Client: The target is an EF-hand domain-containing protein from Flavobacterium: MNKVMRLPFFTLLFICCTNSVKVQAQTSADSDLQLKELLFRKYKREVQAYDKKKFDALFFEFFQKQKDQNSTLTKEEFYTYTTKIAAYSEKLGMLYKNQKEEAQRTKQEWLDKSYSDYLQSKKH

The starting minibinder is: SEEEERISRWLRMMSLLMRKMEALMRLRRRLREAEPGSEEAEELEEEIRRLERELAEAFREFLRSNPEDIREEIEEFLEED

Predicted complex (target, then binder):
């Protein structure tokens, strides 16, 4: 009696683990996309006012924080940097029409960066 | 035209610096997972040093386009390595 009851629990545990992984991954990706869109809209106008000096300082600050092995950005901090860089890339494509295609590719590259990938490269 | 080439080069330099940093972080992760003193660890350490030199050189090229006060901050950062 007791030993027969364990088989359903193992099956349920396996299904739950599989579903939890899929739901967790989908939920994280959905929330990441929502956060990126929010941050891009929030900072687009500010970044459009950046001159080259201010943008270079932002990019260098982000790079310093990535290189520092003793600190880890939060998800919001990481996506704040990547979305601001994406917004500046979009601005460059608007100002320099001959570079619009390359600027759009750069914008998308920065929007597509993943916090989970950042965490994996940073820890362990 | 010349400014367009500067903008294009600058966009490519940002991508290059980021790719090199990401590669460096992946190598550092692999080194932490490798057995200390192993042949794998020694090979990873050598590759990390090579990539660090490449990254420093790429950053110095990026510095040429920066205002002087930002350049000084970047140079201090590079010397700490």
């Amino acid at each position: 009696m007791n030993k027969v009851m364990r088989l359903p629990f193992f099956t349920l545990l396996f299904i739950c683990c599989t579903n939890s992984v899929k739901v967790q991954a989908q939920t994280s990706a959905d929330s990441d996309l929502q956060l990126k869109e929010l941050l891009f809209r929030k900072y687009k106008r500010e970044v459009q006012a950046y001159d080259k000096k201010k943008f270079d300082a932002l990019f260098f600050e982000f790079f310093q924080k990535q290189k520092d092995q003793n600190s880890t950005l939060t998800k919001e901090e990481f996506y704040t940097y990547t979305t601001k860089i994406a917004a500046y890339s979009e601005k460059l494509g608007m100002l320099y029409k001959n570079q619009k295609e390359e600027a759009q590719r750069t914008k998308q590259e920065w929007l597509d960066k993943s916090y989970s990938d950042y965490l994996q490269s940073k820890k362990h | 035209s010349e400014e367009e080439e500067r903008i294009s080069r600058w966009l490519r330099m940002m991508s290059l610096l980021m790719r090199k940093m990401e590669a460096l972080m992946r190598l550092r992760r692999r080194l932490r997972e490798a057995e200390p003193g192993s042949e794998e660890a020694e090979e990873l350490e050598e590759e990390i040093r090579r990539l660090e030199r490449e990254l420093a050189e790429a950053f110095r090229e990026f510095l040429r386009s920066n205002p002087e006060d930002i350049r000084e901050e970047i140079e201090e950062f590079l010397e700490e390595d």

Where do they meet?

Consultant: The binder's first helix runs from target Tyr96 and Leu92, past Phe55, Phe59 and Trp110, to His124. Its other two helices cover target Phe60 and Phe63. All structures and binding outcomes here come from computation, not measurement. Each mutant is compared with the parent, the best design so far.

Client: What about binder Met14 to Phe with Phe77 to Asn?

Consultant: Predicted binding is weaker. Met14 sits against target Phe55 and Phe59, and Phe77 against target Phe60, Gln64 and Lys67. The mutant has no reliable placement, so neither edit can be singled out.

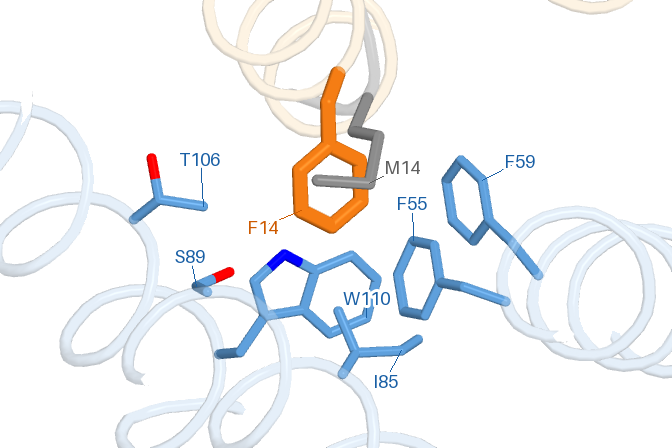
Met14 to Phe near target Phe55 and Phe59, with the old side chain gray, the new orange and target residues blue. Only one of the repeated predictions is pictured each time, with dashes for its possible hydrogen bonds; some don't hold up in repeat predictions, and the text doesn't count them.

Client: Met18 to Leu with Ile74 to Trp?

Consultant: The pair is computed to be unfavorable. Met18 lies among target Phe62, Gln66, Trp110 and Lys113, while Ile74 meets target Phe60. Branching or bulk might fit poorly, but the mutant's position is too uncertain to tell.

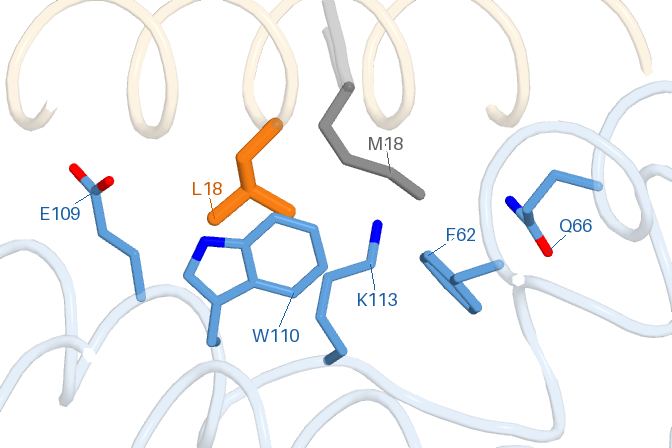
Met18 to Leu near target Phe62 and Trp110.

Client: Ile74 to His, in the third helix?

Consultant: Predicted binding is essentially unchanged. Histidine rests on target Phe60 as isoleucine does, suggesting this spot tolerates some polarity.

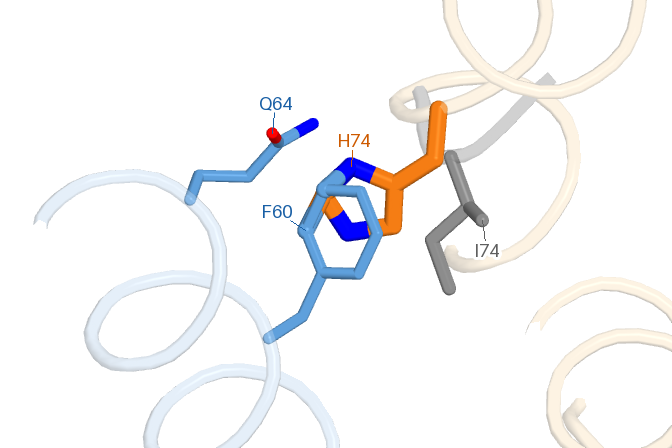
Ile74 to His near target Phe60 and Gln64.

Client: Arg6 to Ser, in the first helix?

Consultant: It is computed to be neutral. Neither side chain keeps a lasting hold on the target, so the charge seems dispensable.

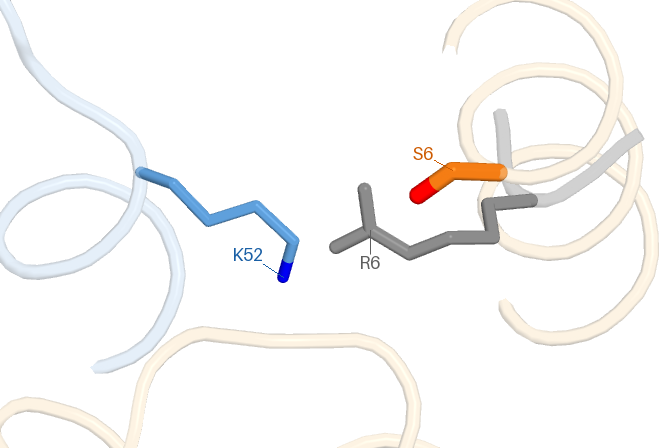
Arg6 to Ser near target Lys52.

Client: Leu11 to Val with Phe59 to Val?

Consultant: Predicted binding stays level. Val11 keeps target Glu102 and Thr106 but gives up Leu92 and Ala103. Val59 keeps target Phe63 but loses Phe60, which binder Leu17 and Phe62 pick up, perhaps compensating.

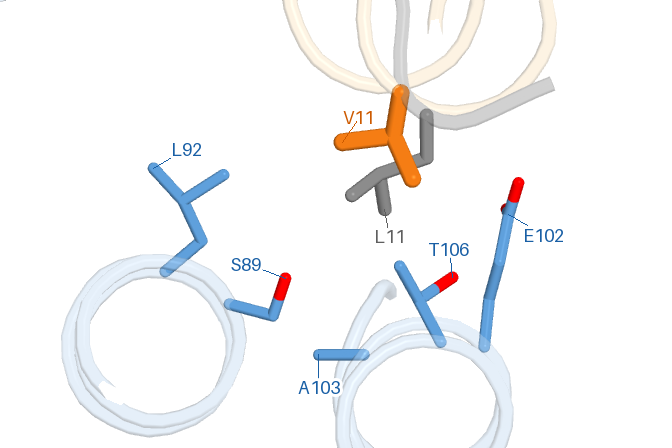
Leu11 to Val near target Leu92, Glu102 and Thr106.

Client: Ile74 to Val?

Consultant: No real change in binding is predicted. The shorter side chain still reaches target Phe60.

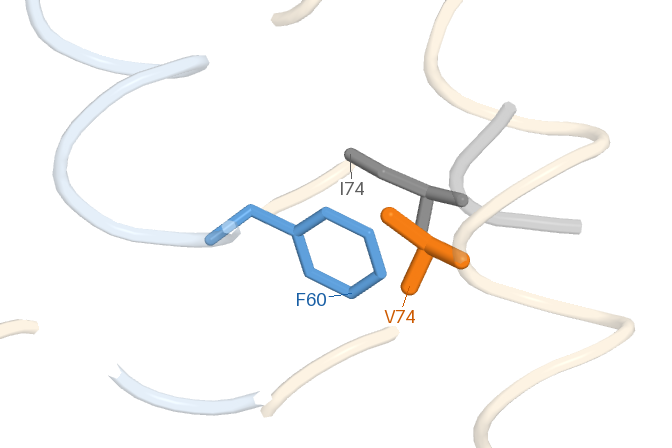
Ile74 to Val near target Phe60.

Client: Trp10 to Ile, in the first helix?

Consultant: This is predicted to boost binding greatly, and the mutant becomes the parent. Tryptophan touches target Lys52, Phe55, Tyr88 and Leu92, whereas isoleucine keeps only Lys52. However, binder Glu4 gains target Gln99, Leu11 gains target Ser89, and Met18 gains target Phe63. Removing the bulky ring may let the whole helix settle better.

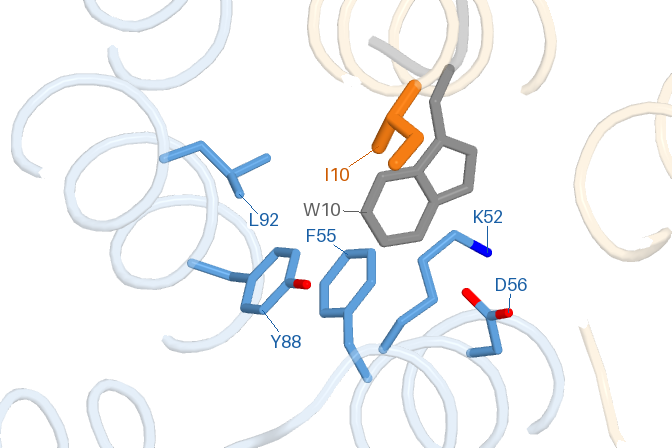
Trp10 to Ile near target Lys52, Phe55, Tyr88 and Leu92.

Client: Binder Phe59 to Asp, in the second helix?

Consultant: Predicted binding is much weaker. The ring nestles among target Phe59, Phe60 and Phe63. Aspartate instead forms a hydrogen bond to target Gln64 and a salt bridge with Lys67, which probably cannot repay the cost of placing a charge beside that aromatic patch.

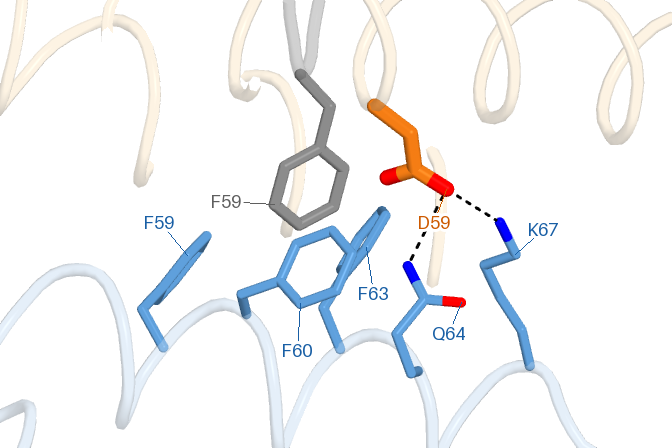
Binder Phe59 to Asp near target Phe60, Phe63, Gln64 and Lys67.

Client: Binder Phe59 to Ser with Phe77 to Leu?

Consultant: Together they are computed to be neutral. Ser59 retains only target Phe60, and Leu77 only target Gln64, while binder Leu17, Phe62 and Leu63 close on target Phe60. This suggests that aspartate's problem is its charge more than the missing ring.

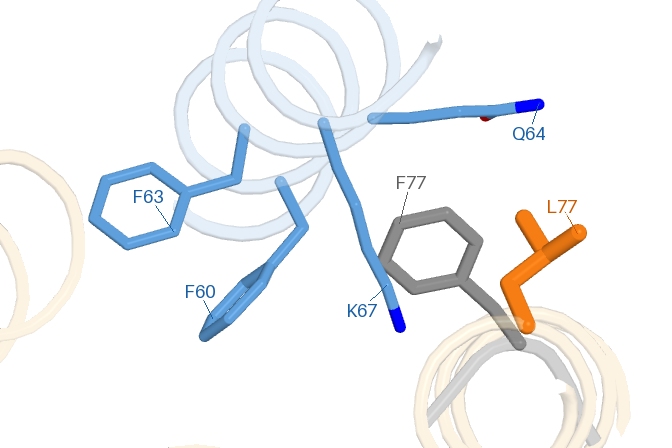
Phe77 to Leu near target Phe60 and Gln64.

Client: Arg29 to Asn with Phe77 to Glu?

Consultant: Predicted binding hardly moves. Asn29 loses arginine's hydrogen bond to target Gln120 and only grazes it, and Glu77 lets go of target Phe60, Gln64 and Lys67. The contacts do not explain why these losses cost so little.

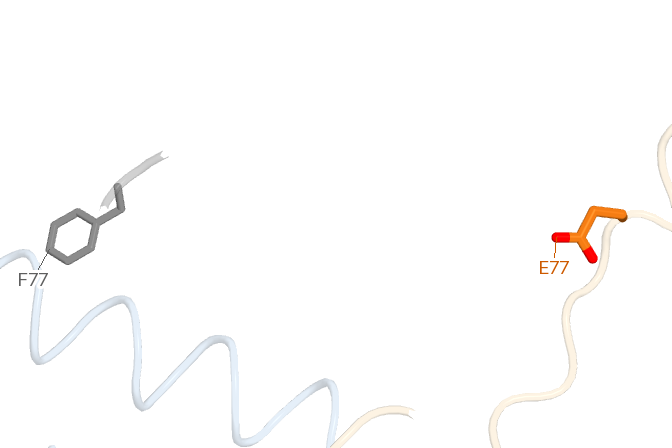
Phe77 to Glu, with the old binder overlaid on the new pose and no target residue close enough to draw.

Client: Ile10 to Trp with Asn66 to Pro?

Consultant: That is predicted to diminish binding sharply. Trp10 trades target Lys52 for Phe55, Tyr88 and Leu92, and proline in the binder's loop drops asparagine's hydrogen bond to target Asp56. The earlier single edit at position 10 implicates tryptophan, though proline may add to the cost.

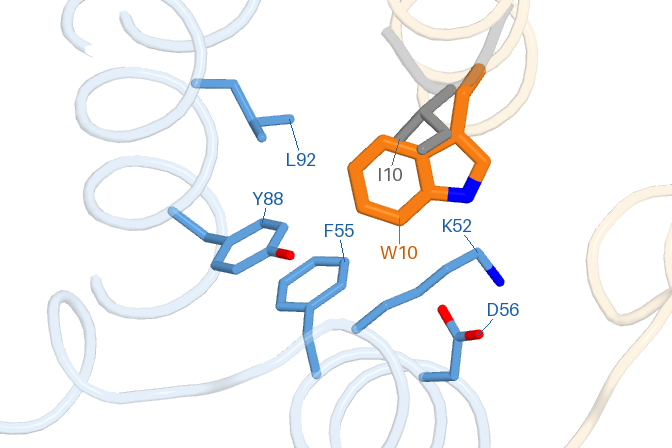
Ile10 to Trp near target Phe55, Tyr88 and Leu92.

Client: Leu11 to Gln?

Consultant: It is computed to be strongly unfavorable. Leucine fits among target Ser89, Leu92, Glu102, Ala103 and Thr106. Glutamine hydrogen bonds to Ser89 but loses Thr106, and binder Glu4 and Ile7 slip off target Gln99. The pocket apparently prefers a nonpolar occupant, even when an amide finds a partner.

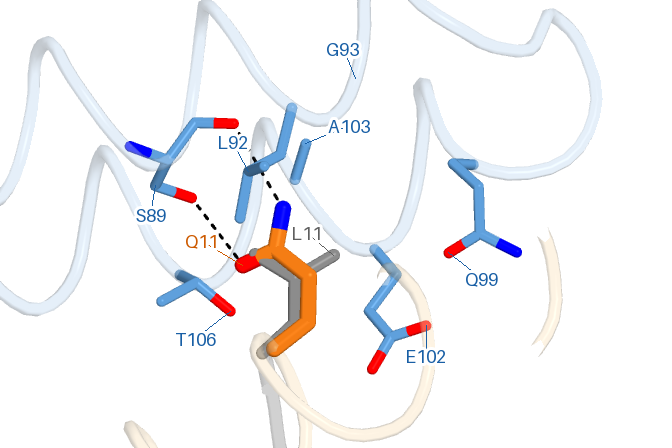
Leu11 to Gln near target Ser89, Leu92 and Thr106.

Client: Met21 to Phe, midway along the first helix?

Consultant: Predicted binding is about the same. The ring keeps methionine's contacts with target Phe63 and Gln66 and adds Lys67, while binder Leu17 loses target Phe63, possibly an even trade.

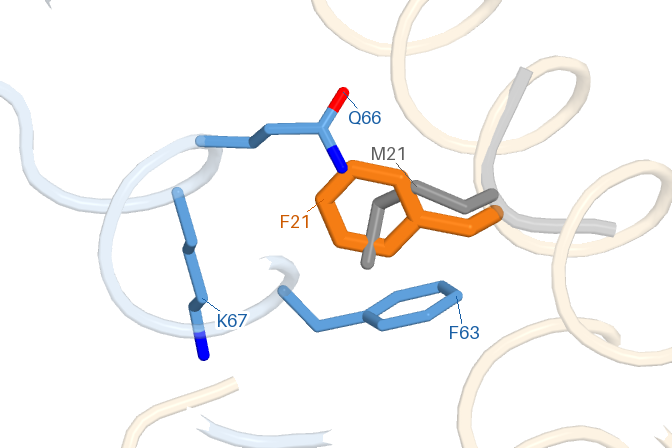
Met21 to Phe near target Phe63, Gln66 and Lys67.

Client: Glu3 to Lys with Met25 to Phe?

Consultant: These edits are predicted to diminish binding. Lys3 abandons glutamate's hydrogen bond and packing with target Tyr96. Phe25 extends from target Ser121 to Gln66 and Tyr118, while binder Met18 loses target Phe62 and Phe63. Either edit could be responsible.

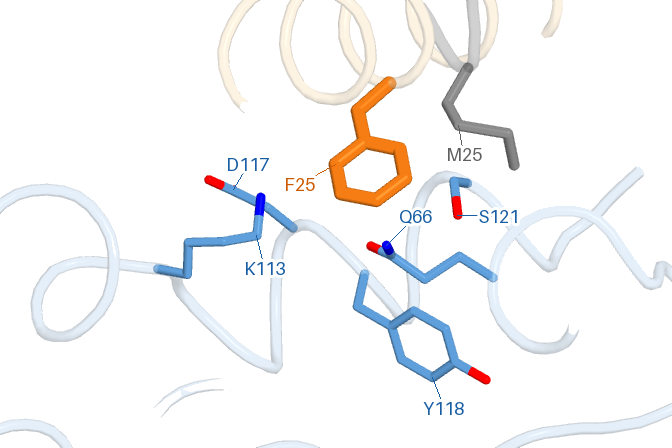
Met25 to Phe near target Gln66, Tyr118 and Ser121.

Client: Met25 to Tyr?

Consultant: It is computed to be neutral. Tyrosine keeps target Ser121, adds Asp117 and Tyr118, and hydrogen bonds to Gln66, but binder Met14 loses target Phe59. A ring seems acceptable here, which casts some suspicion on Lys3 in the previous mutant.

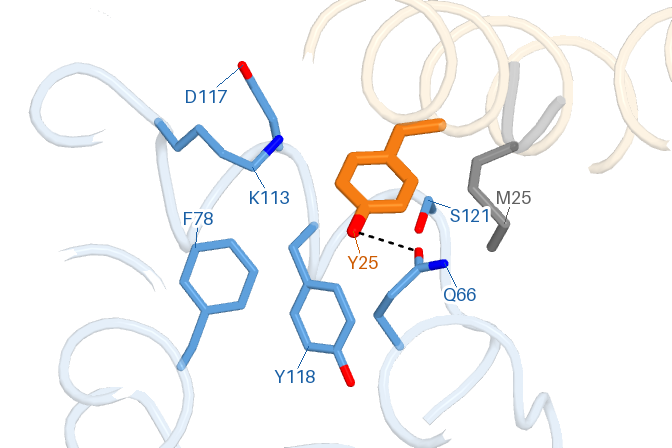
Met25 to Tyr near target Gln66, Asp117 and Tyr118.

Client: Leu11 to Phe with Arg28 to Tyr?

Consultant: Predicted binding holds steady. Phe11 keeps all of leucine's partners, consistent with a pocket that accepts nonpolar groups of varied size. Tyr28 leans on target Gln69, which arginine only brushes.

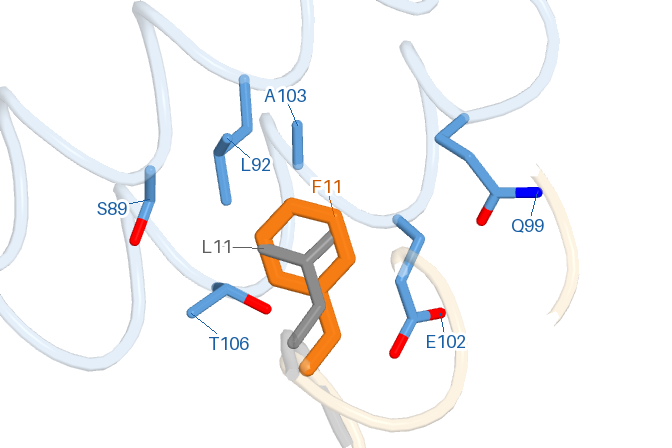
Leu11 to Phe near target Ser89, Leu92 and Ala103.

Client: Met25 to Ala with Arg32 to Lys?

Consultant: Predicted binding is weaker. Ala25 scarcely reaches target Ser121. Arg32 hydrogen bonds to the backbone of target Ser121 and Lys123 and rests on His124, whereas lysine bonds only to the backbone of Gln120. Arginine's broad, forked tip may span this stretch better, but neither edit is isolated.

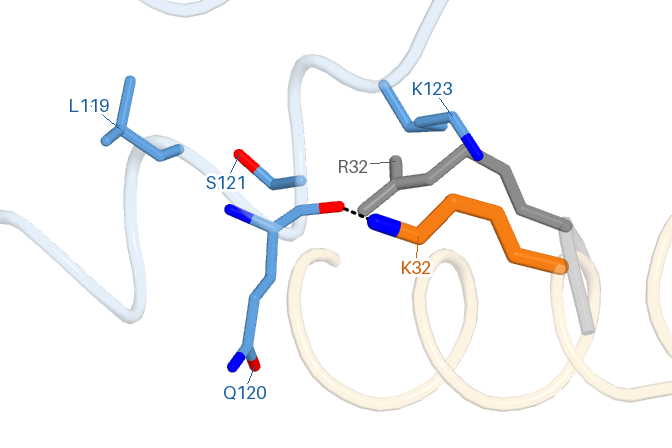
Arg32 to Lys near target Gln120, Ser121 and Lys123, with the old binder overlaid on the new pose.

Client: Met25 to Leu with Pro67 to Phe?

Consultant: The pair is predicted to boost binding, and this mutant becomes the parent. Leu25 exchanges packing on target Ser121 for glancing contact around it, and Phe67, in the third helix, loses proline's contact with target Lys53. Those changes do not explain the gain. It may be indirect, since binder Met21, Arg28 and Leu63 now meet target Lys67, Gln69 and Phe60, respectively.

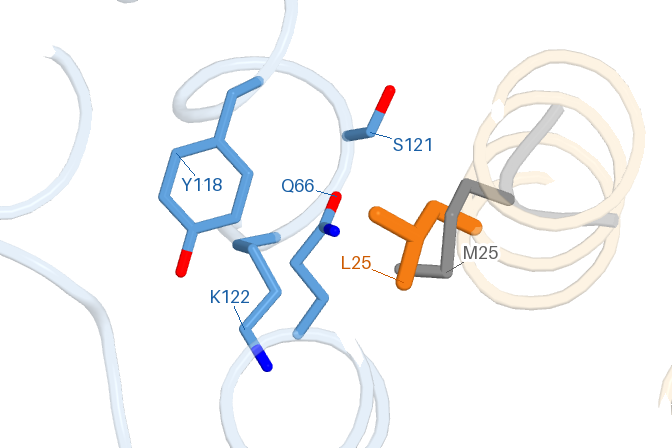
Met25 to Leu near target Gln66, Tyr118, Ser121 and Lys122.

Client: Which design is best overall?

Consultant: That last parent, with far stronger predicted binding than the start. It carries Trp10 to Ile, Met25 to Leu and Pro67 to Phe: SEEEERISRILRMMSLLMRKMEALLRLRRRLREAEPGSEEAEELEEEIRRLERELAEAFREFLRSNFEDIREEIEEFLEED

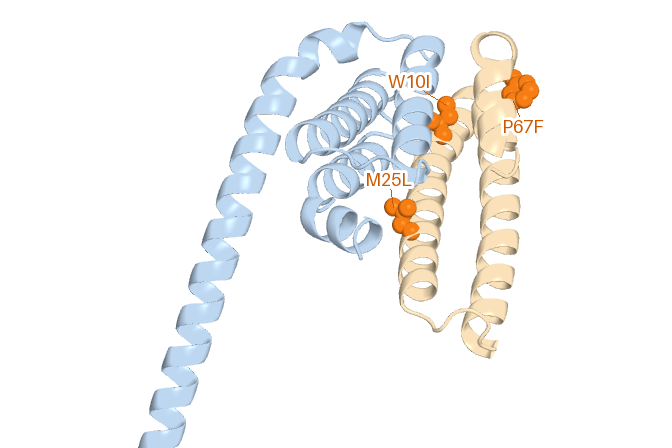
The final complex, target pale blue and binder pale orange, with changed side chains as orange spheres.

Client: So what does this target want from a binder?

Consultant: The predictions favor a nonpolar stripe along the first helix: compact isoleucine at 10, a hydrophobic residue at 11 beside target Leu92 and Ala103, and Met14, Leu17, Met18 and Met21 along the target's aromatic face. Polar contacts flank it, with binder Glu3 on target Tyr96, Asn66 on target Asp56, and Arg32 on the backbone near the target's end. The case for keeping Met14, Met18 and those polar residues rests on paired edits, as does the case for Leu25 and Phe67.

Binder positions 6, 21, 74 and 77 accept some variety, and 59 tolerates smaller uncharged residues. The predictions most clearly disfavor tryptophan at 10, glutamine at 11 and aspartate at 59. At those last two positions, new polar bonds do not appear to make up for a poor match to a nonpolar surface.